The starting design was a 71-residue minibinder that laid three helices against an MD-2-related lipid-recognition domain-containing protein from Neoptera.

Target sequence: MSPINLLALVSFAVLLTATQATKVRKCSTFNGEIAADAISISACDGPPCKLRKKSEVLVNIKFTPETDIEKIVTTVNMKLLGIPFPFIGVDGTSACDKIFESDGKTKANCPLVKGKEYLYQNTFKVLEIYPNVKGVVHWGLHDPTTDKDASCFEILVRII

Starting binder sequence: EEEDLYEENIKAIKKFFKNDPKQAIKFYKYIKESIKYRKKNSSPKSKELLKAAQKLMAKFKYIMLEELKKQ

Predicted starting complex, target first:
């Protein structure tokens, strides 16, 4: 066994486990911080994210609540013709069963603890019925009790 | 930014209806479902969001009618 094969295996394994960060913008209404590596959208390193119809998009959001959170819901929309249009089936739904401990494997579920890091993981189906439009997608993790977001990002998306 | 997207999206929606009217009709029905969703989530904001969804549906309907006239 050559030392080159061992180096290749280690490098390959590191690449397979690495989460590719997506460059996003913080929502104007969100006062917290979004770390540079907090957001990952599959096959997207930055805007515009090209979302292919009939595909599934993997969304990962790393966040640390600034308060204890009993309930958390998603707010997911795209601005279309100047109008925020919700993604039905995702927007306004509970995010609690989509939240994991920082290992990405252990379900955390609500309630969430102030100062503890969590990982939100979900998929988004790009429907064939969508027109080939561009729009800023808004994705928030909203606490309805405090009316504040635990995280919120925006990114320009292009449906292809 | 948003102004550029508006005109580009109008062109894309017109092309979508012209090339695949069956899918465009399904998207129109999807917008109608958005209106039902907004009605169910009653809040002080929901009246504004409902008005916005209705404006979007009217814009889409107008585009579809304009494209039908060209056939």
């Amino acid at each position: 066994m050559s030392p080159i094969n061992l180096l290749a295996l280690v490098s390959f394994a590191v690449l397979l486990t690495a989460t590719q960060a997506t460059k996003v913008r913080k929502c104007s209404t969100f006062n917290g911080e979004i770390a540079a590596d907090a957001i990952s959208i599959s096959a997207c390193d930055g805007p515009p994210c090209k979302l292919r119809k009939k595909s599934e998009v993997l969304v990962n959001i790393k966040f640390t609540p600034e308060t204890d959170i009993e309930k958390i819901v998603t707010t997911v929309n795209m601005k279309l013709l100047g109008i925020p249009f919700p993604f039905i089936g995702v927007d306004g739904t509970s995010a609690c069963d989509k939240i994991f401990e920082s290992d990405g494997k252990t379900k955390a579920n609500c309630p969430l603890v102030k100062g503890k890091e969590y990982l939100y993981q979900n998929t988004f189906k790009v429907l064939e019925i969508y027109p080939n439009v561009k729009g800023v997608v808004h994705w928030g993790l909203h606490d309805p009790t405090t009316d504040k977001d635990a995280s919120c990002f925006e990114i320009l998306v292009r449906i292809i | 930014e948003e102004e550029d997207l508006y005109e580009e999206n109008i062109k894309a929606i017109k092309k979508f209806f012209k090339n695949d009217p069956k899918q465009a009709i399904k998207f129109y029905k999807y917008i109608k479902e958005s209106i039902k969703y907004r009605k169910k989530n009653s809040s002080p904001k929901s009246k504004e969001l409902l008005k916005a969804a209705q404006k979007l549906m009217a814009k889409f309907k107008y585009i579809m009618l304009e494209e039908l006239k060209k056939q």

All structures and binding effects described here were computed, so experiments might tell a different story.

Helix 1 gathered Y6, I10 and I13 around the target's L81, while its E2 and E8 formed salt bridges with target K79 and K134. Binder F16, along with F27 and Y30 of helix 2, covered the target loop from I129 to P131. Further along helix 2, Y37 and R38 met target P86, and L56 of helix 3 rested on the hydrophobic target residues L80, L81, I83 and F85. This design was the first reference, meaning the best so far, on which substitutions were made and against which they were judged.

Consider I13Y+F27M+S34I. Relative to the reference, predicted affinity was greatly lowered. Binder I13 had touched target L81, P131 and V133, F27 had covered the I129 to P131 loop, and S34 had met target I88. The variant could not be placed reliably, so crowding by the larger tyrosine was only one possible cause.

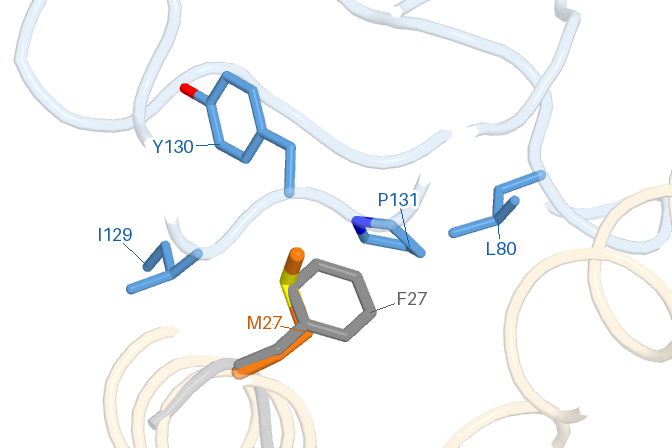
F27M laid onto the earlier design's pose near target L80, I129, Y130 and P131, with the old side chain gray, the new one orange and target residues blue. Dashes in these pictures mark polar contacts in a single prediction; a bond that most other predictions lack is treated as absent in the text.

For the Y6N variant, binding was expected to be on par with the reference's. The small, polar asparagine in helix 1 still touched target L81, as the tyrosine had, suggesting that this contact did not require an aromatic ring.

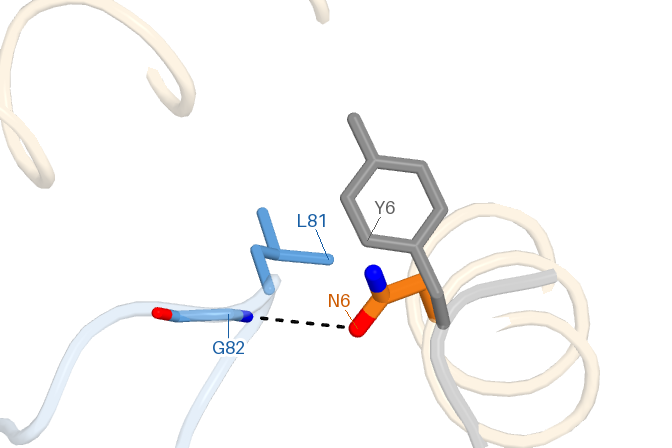
Y6N beside target L81 and G82.

When F16L+E33K+L56R was introduced, the computed verdict was severe impairment. The binder shifted, and L16 kept target P131 but gave up I129 and Y130. R56 reached only target G82 and I83, leaving L80, L81 and F85, while binder position 33 stayed marginal. Shrinking one hydrophobic side chain and giving another a charge probably left the target's nonpolar surface less well covered.

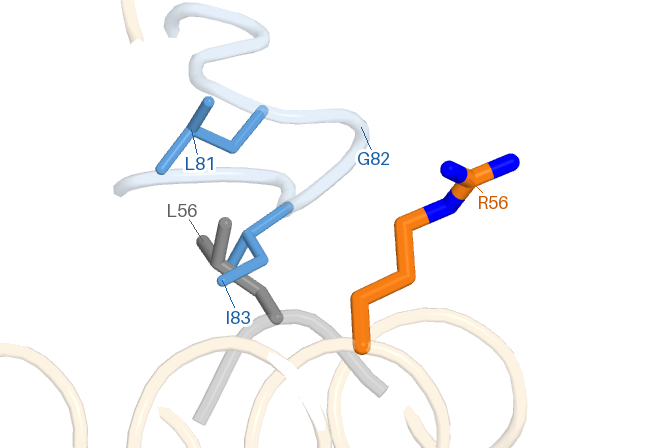
L56R near target L81, G82 and I83, with the old binder laid onto the new pose.

With K26M+F27W+K59W, modelled affinity fell far below the reference's. Binder K26 and F27 had both leaned on target I129, and K59 of helix 3 on target L81. Two tryptophans may have been too bulky, but no dependable arrangement emerged to show this.

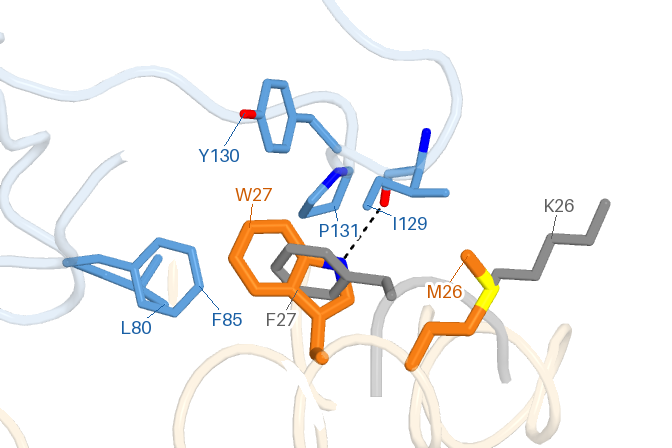
F27W and K26M with target L80, F85, I129, Y130 and P131.

For E8Q+N9V+Q23M, binding was predicted to be weaker. Q8 lost the salt bridge to target K134, and V9 lost both the hydrogen bond to that residue's backbone and the contact with V133. In a shifted pose, binder residue 23 moved from target E128 to P131 and N132. Helix 1 shed other contacts too, suggesting that its polar side chains had helped to position it.

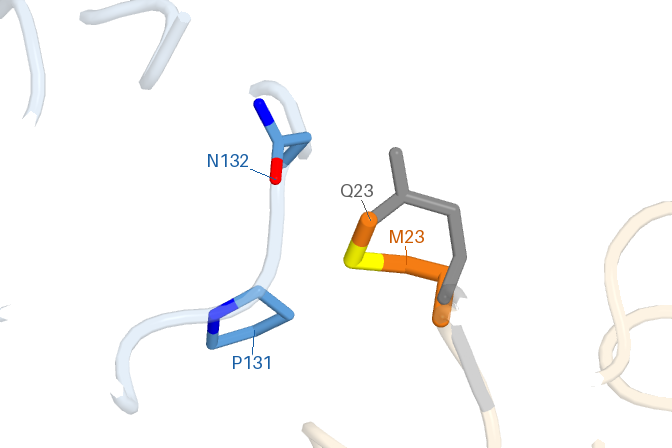
Q23M near target P131 and N132, with the old binder laid onto the new pose.

Introducing A12E+Q23M+F27Y brought essentially no change in predicted binding. E12 reached target N132, which alanine had only grazed, and M23 touched target I129 as well as E128. Y27 retained the phenylalanine's loop contacts, and binder Y30 gained a hydrogen bond to target Y130. The added contacts yielded no evident benefit, and the reference stayed.

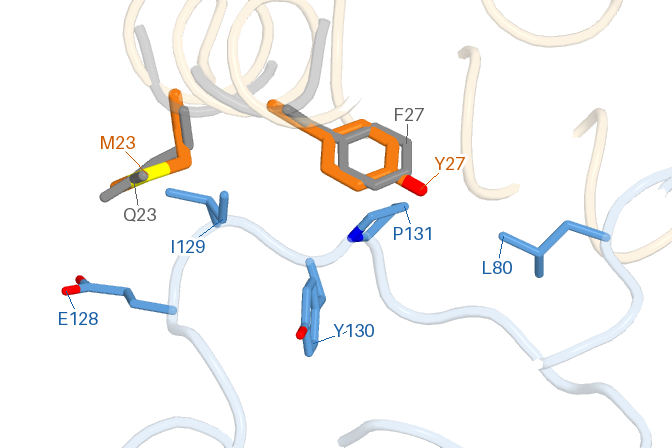
F27Y and Q23M with target L80 and E128 through P131.

Consider Y6K+Q23Y+Y30W. Computed affinity was sharply lowered. Binder Y6 had touched target L81 and Q23 target E128, while Y30 had hydrogen-bonded to the backbone of target I88 and lain against I88, I129 and Y130. Without a trustworthy model of the new complex, the loss could not be traced to any one substitution.

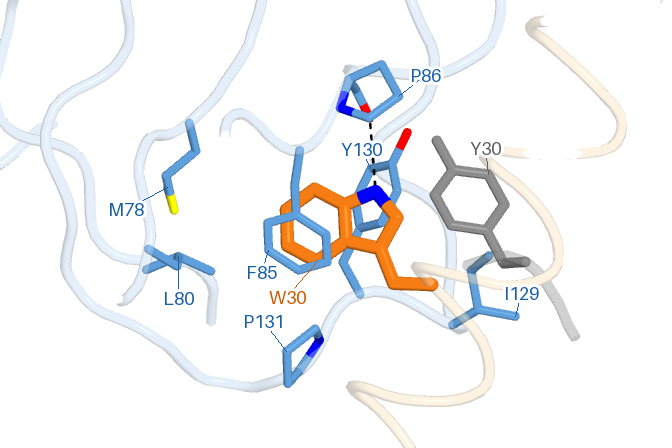
Y30W among target M78, L80, F85, P86 and I129 through P131.

For A12K+K26L+E33P, expected binding was much weaker than the reference's. Binder A12 and E33 had scarcely reached the target, whereas K26 had contacted its I129. The variant's placement was uncertain. Proline lacks the backbone amide hydrogen that a helix relies on, so disruption of helix 2 was a plausible cause.

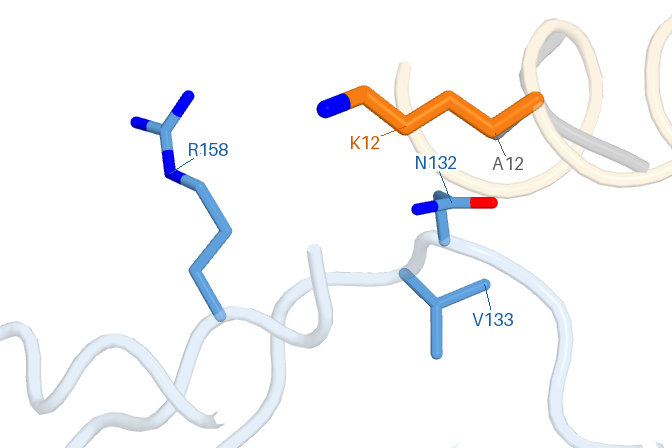
A12K near target N132, V133 and R158.

When A52R was introduced, the predicted verdict was improvement. The alanine in helix 3 had only brushed target I83. Arginine lay against that residue and hydrogen-bonded to the backbone of target G82. Its shape apparently suited the site, with a long aliphatic stem for the isoleucine and a polar tip for the backbone. This design became the reference.

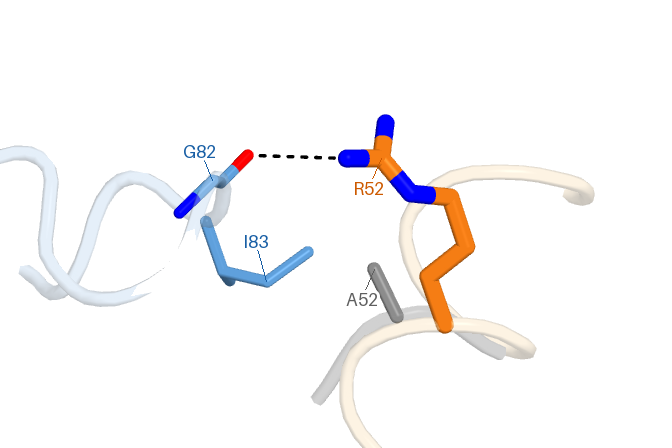
A52R beside target G82 and I83, with the old binder laid onto the new pose.

Consider F27L+Y30W+R38W, added to A52R. Predicted affinity was raised. In a shifted pose, L27 kept the contact with target P131. W30 exchanged the tyrosine's backbone hydrogen bond at target I88 for one at P86, and settled among M78, L80, F85, F87, Y130 and P131. W38 traded a hydrogen bond to target P84 for packing along I83 through P86.

An indole offers a broad nonpolar face and one hydrogen-bond donor, which seemed to match the surroundings of binder position 30. Yet Y30W had also appeared in a much poorer design, so any benefit may have depended on its companions. All three substitutions were carried forward.

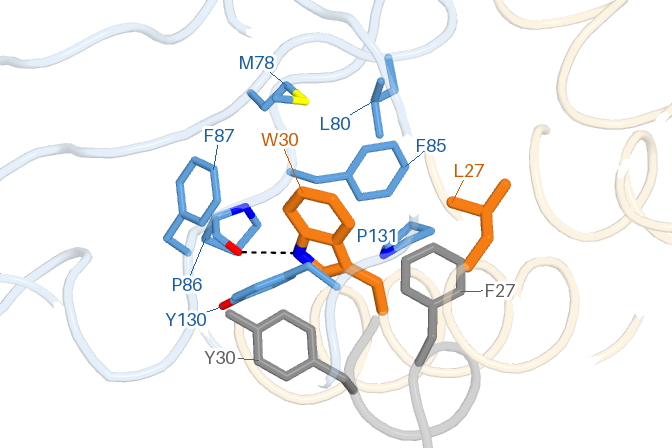
Y30W and F27L with target M78, L80, F85, P86, F87, Y130 and P131.

For Q23R+L27I+L56Y, modelled binding was far weaker than the new reference's. Binder R23 and I27 preserved their positions' contacts with target N132 and P131, respectively, and both added V133. Y56, however, held only target I83, where leucine had also reached L81 and F85. That echoed L56R and hinted that leucine fitted best, although contacts made by binder N9, F16 and K26 were lost too.

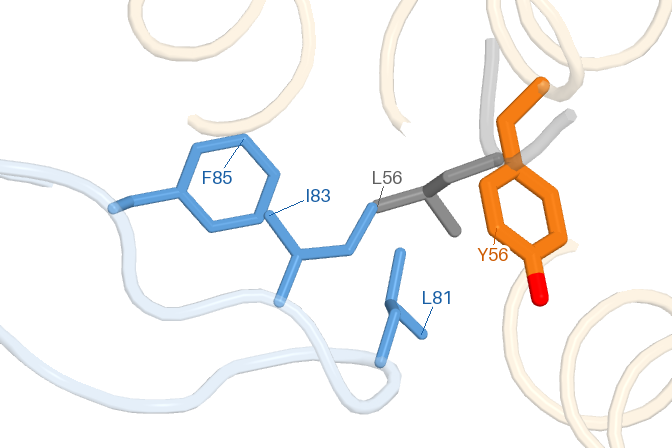
L56Y beside target L81, I83 and F85.

Introducing W30M+W38H+L56Y severely impaired predicted binding. It removed the ring lodged between target F85 and Y130, shrank the one lying along target I83 through P86, and again replaced the leucine on target L81. No credible bound structure was obtained, so lost hydrophobic packing remained an inference.

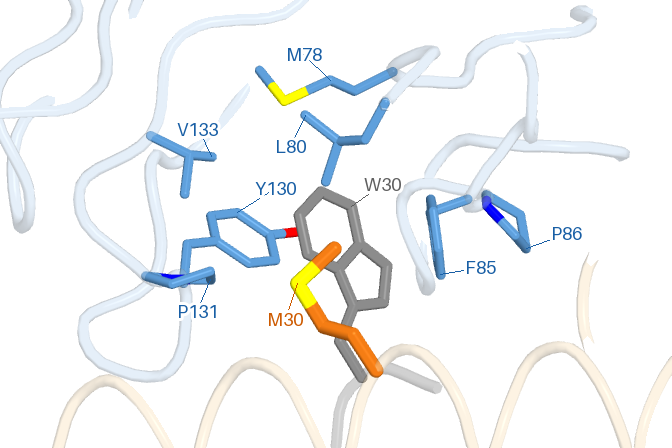
W30M among target M78, L80, F85, P86, Y130, P131 and V133.

With Y6Q+L49M+R52Q, computed affinity was lowered. Q6 let go of target L81, while M49 in helix 3 touched target P84 as leucine had. Q52 kept target I83 but lacked the backbone hydrogen bond to G82, consistent with that bond contributing to arginine's advantage. The salt bridge from binder E8 to target K134 also disappeared, so a looser helix 1 may have shared the blame.

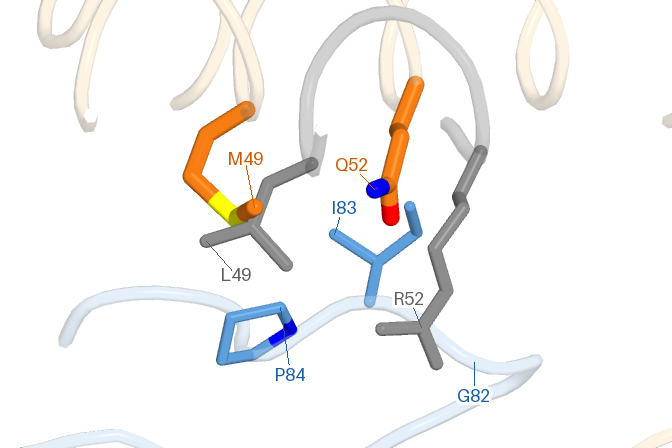
R52Q and L49M near target G82, I83 and P84.

For K26R+S43T+A53H, binding was expected to be stronger than the reference's. Where alanine had hardly reached target I83, binder H53 lay against I83 and F85 and hydrogen-bonded to the backbone of P84. R26 kept lysine's contacts with target E128 through P131 and added packing against the target's K53, despite their like charges. Binder loop position 43 made no lasting contact before or after. The gains plausibly outweighed some packing lost by binder S34 and W38, though no substitution was tested alone. This design became the reference.

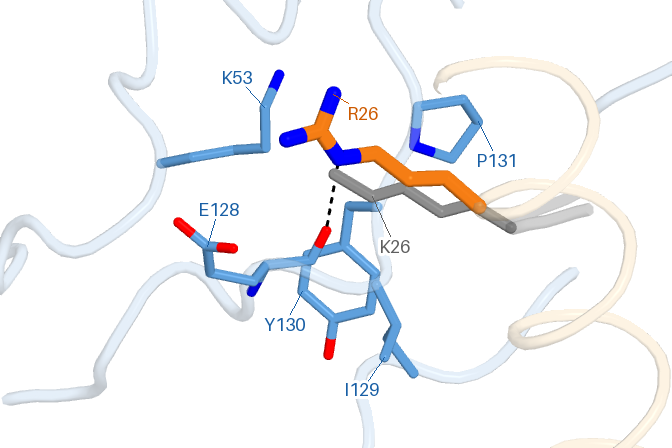
K26R with target K53 and E128 through P131.

When M64L was introduced, the modelled verdict was no appreciable change. Neither side chain at this helix 3 position engaged the target steadily, which probably explained the indifference. The substitution was not kept.

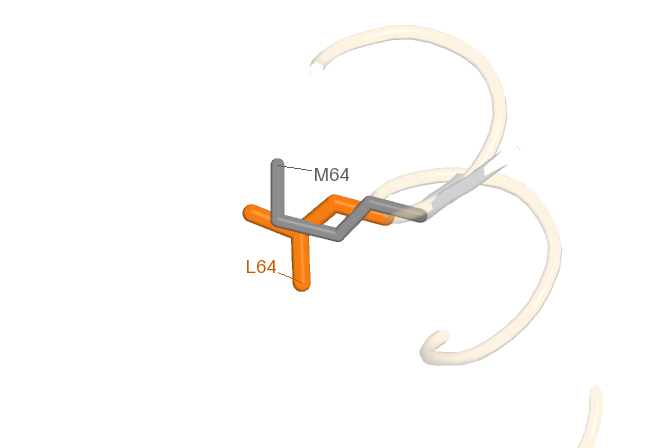
M64L, with no target residue close enough to be drawn.

Consider I10V+N19K+D20N. Predicted affinity was lowered. V10, one carbon smaller than isoleucine, lost target L81, and binder L5, Y6 and E8 lost contacts as well. Positions 19 and 20, at the end of helix 1 and in the following loop, had no stable contact either way, so any effect of their altered charge was presumably indirect.

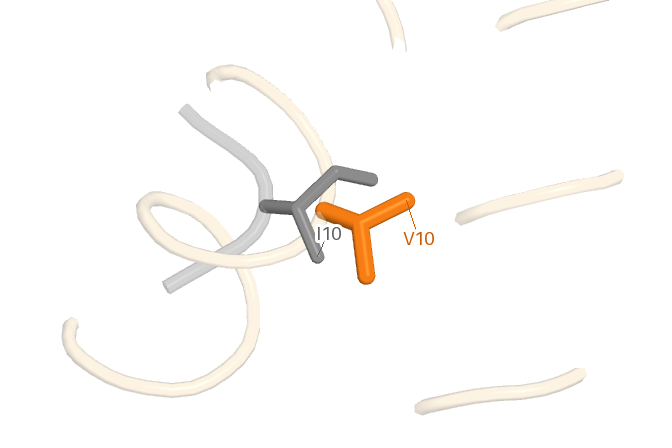
I10V with the old binder laid onto the new pose and no target residue near enough to be drawn.

For E2N+R26M+H53M, computed binding was weaker than the reference's. N2 lost the salt bridge to target K79. M26 retained only target P131, forfeiting the backbone hydrogen bond to E128, and M53 kept target I83 and F85 but not the bond to P84. Each substitution removed a polar interaction, suggesting that the remaining packing could not compensate.

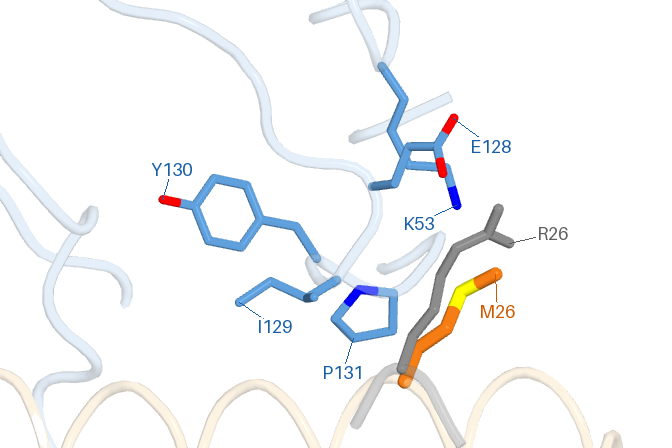
R26M with target K53 and E128 through P131.

The best design overall carried K26R+F27L+Y30W+R38W+S43T+A52R+A53H. It was predicted to bind far better than the starting design, through an interface modelled with confidence.

Final binder sequence: EEEDLYEENIKAIKKFFKNDPKQAIRLYKWIKESIKYWKKNSTPKSKELLKRHQKLMAKFKYIMLEELKKQ

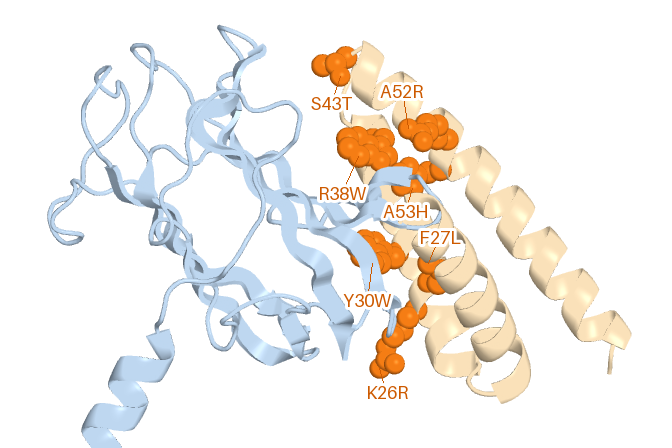
The whole final complex, with the target pale blue, the binder pale orange and side chains that differ from the start as orange spheres.

The predictions favored a binder that covered the target's hydrophobic residues from M78 to F87 and I129 to P131 while hydrogen-bonding to nearby backbone. At the center, that meant tryptophan at binder position 30, accompanied by L27 and W38, with nonpolar I10, I13, F16 and L56 alongside. Around them, the favored side chains could both pack and bond: binder R52 to target G82, H53 to P84, R26 to E128, Y37 to D91, and N9 to L81 and K134. Only R52 showed its benefit in isolation. Acidic residues at binder positions 2 and 8 complemented target K79 and K134.

The changes to avoid, all inferred from combined substitutions, were arginine or tyrosine at binder position 56, smaller side chains at 10, 16 or 30, proline within helix 2, and replacements that stripped salt bridges or backbone hydrogen bonds without adding packing in return.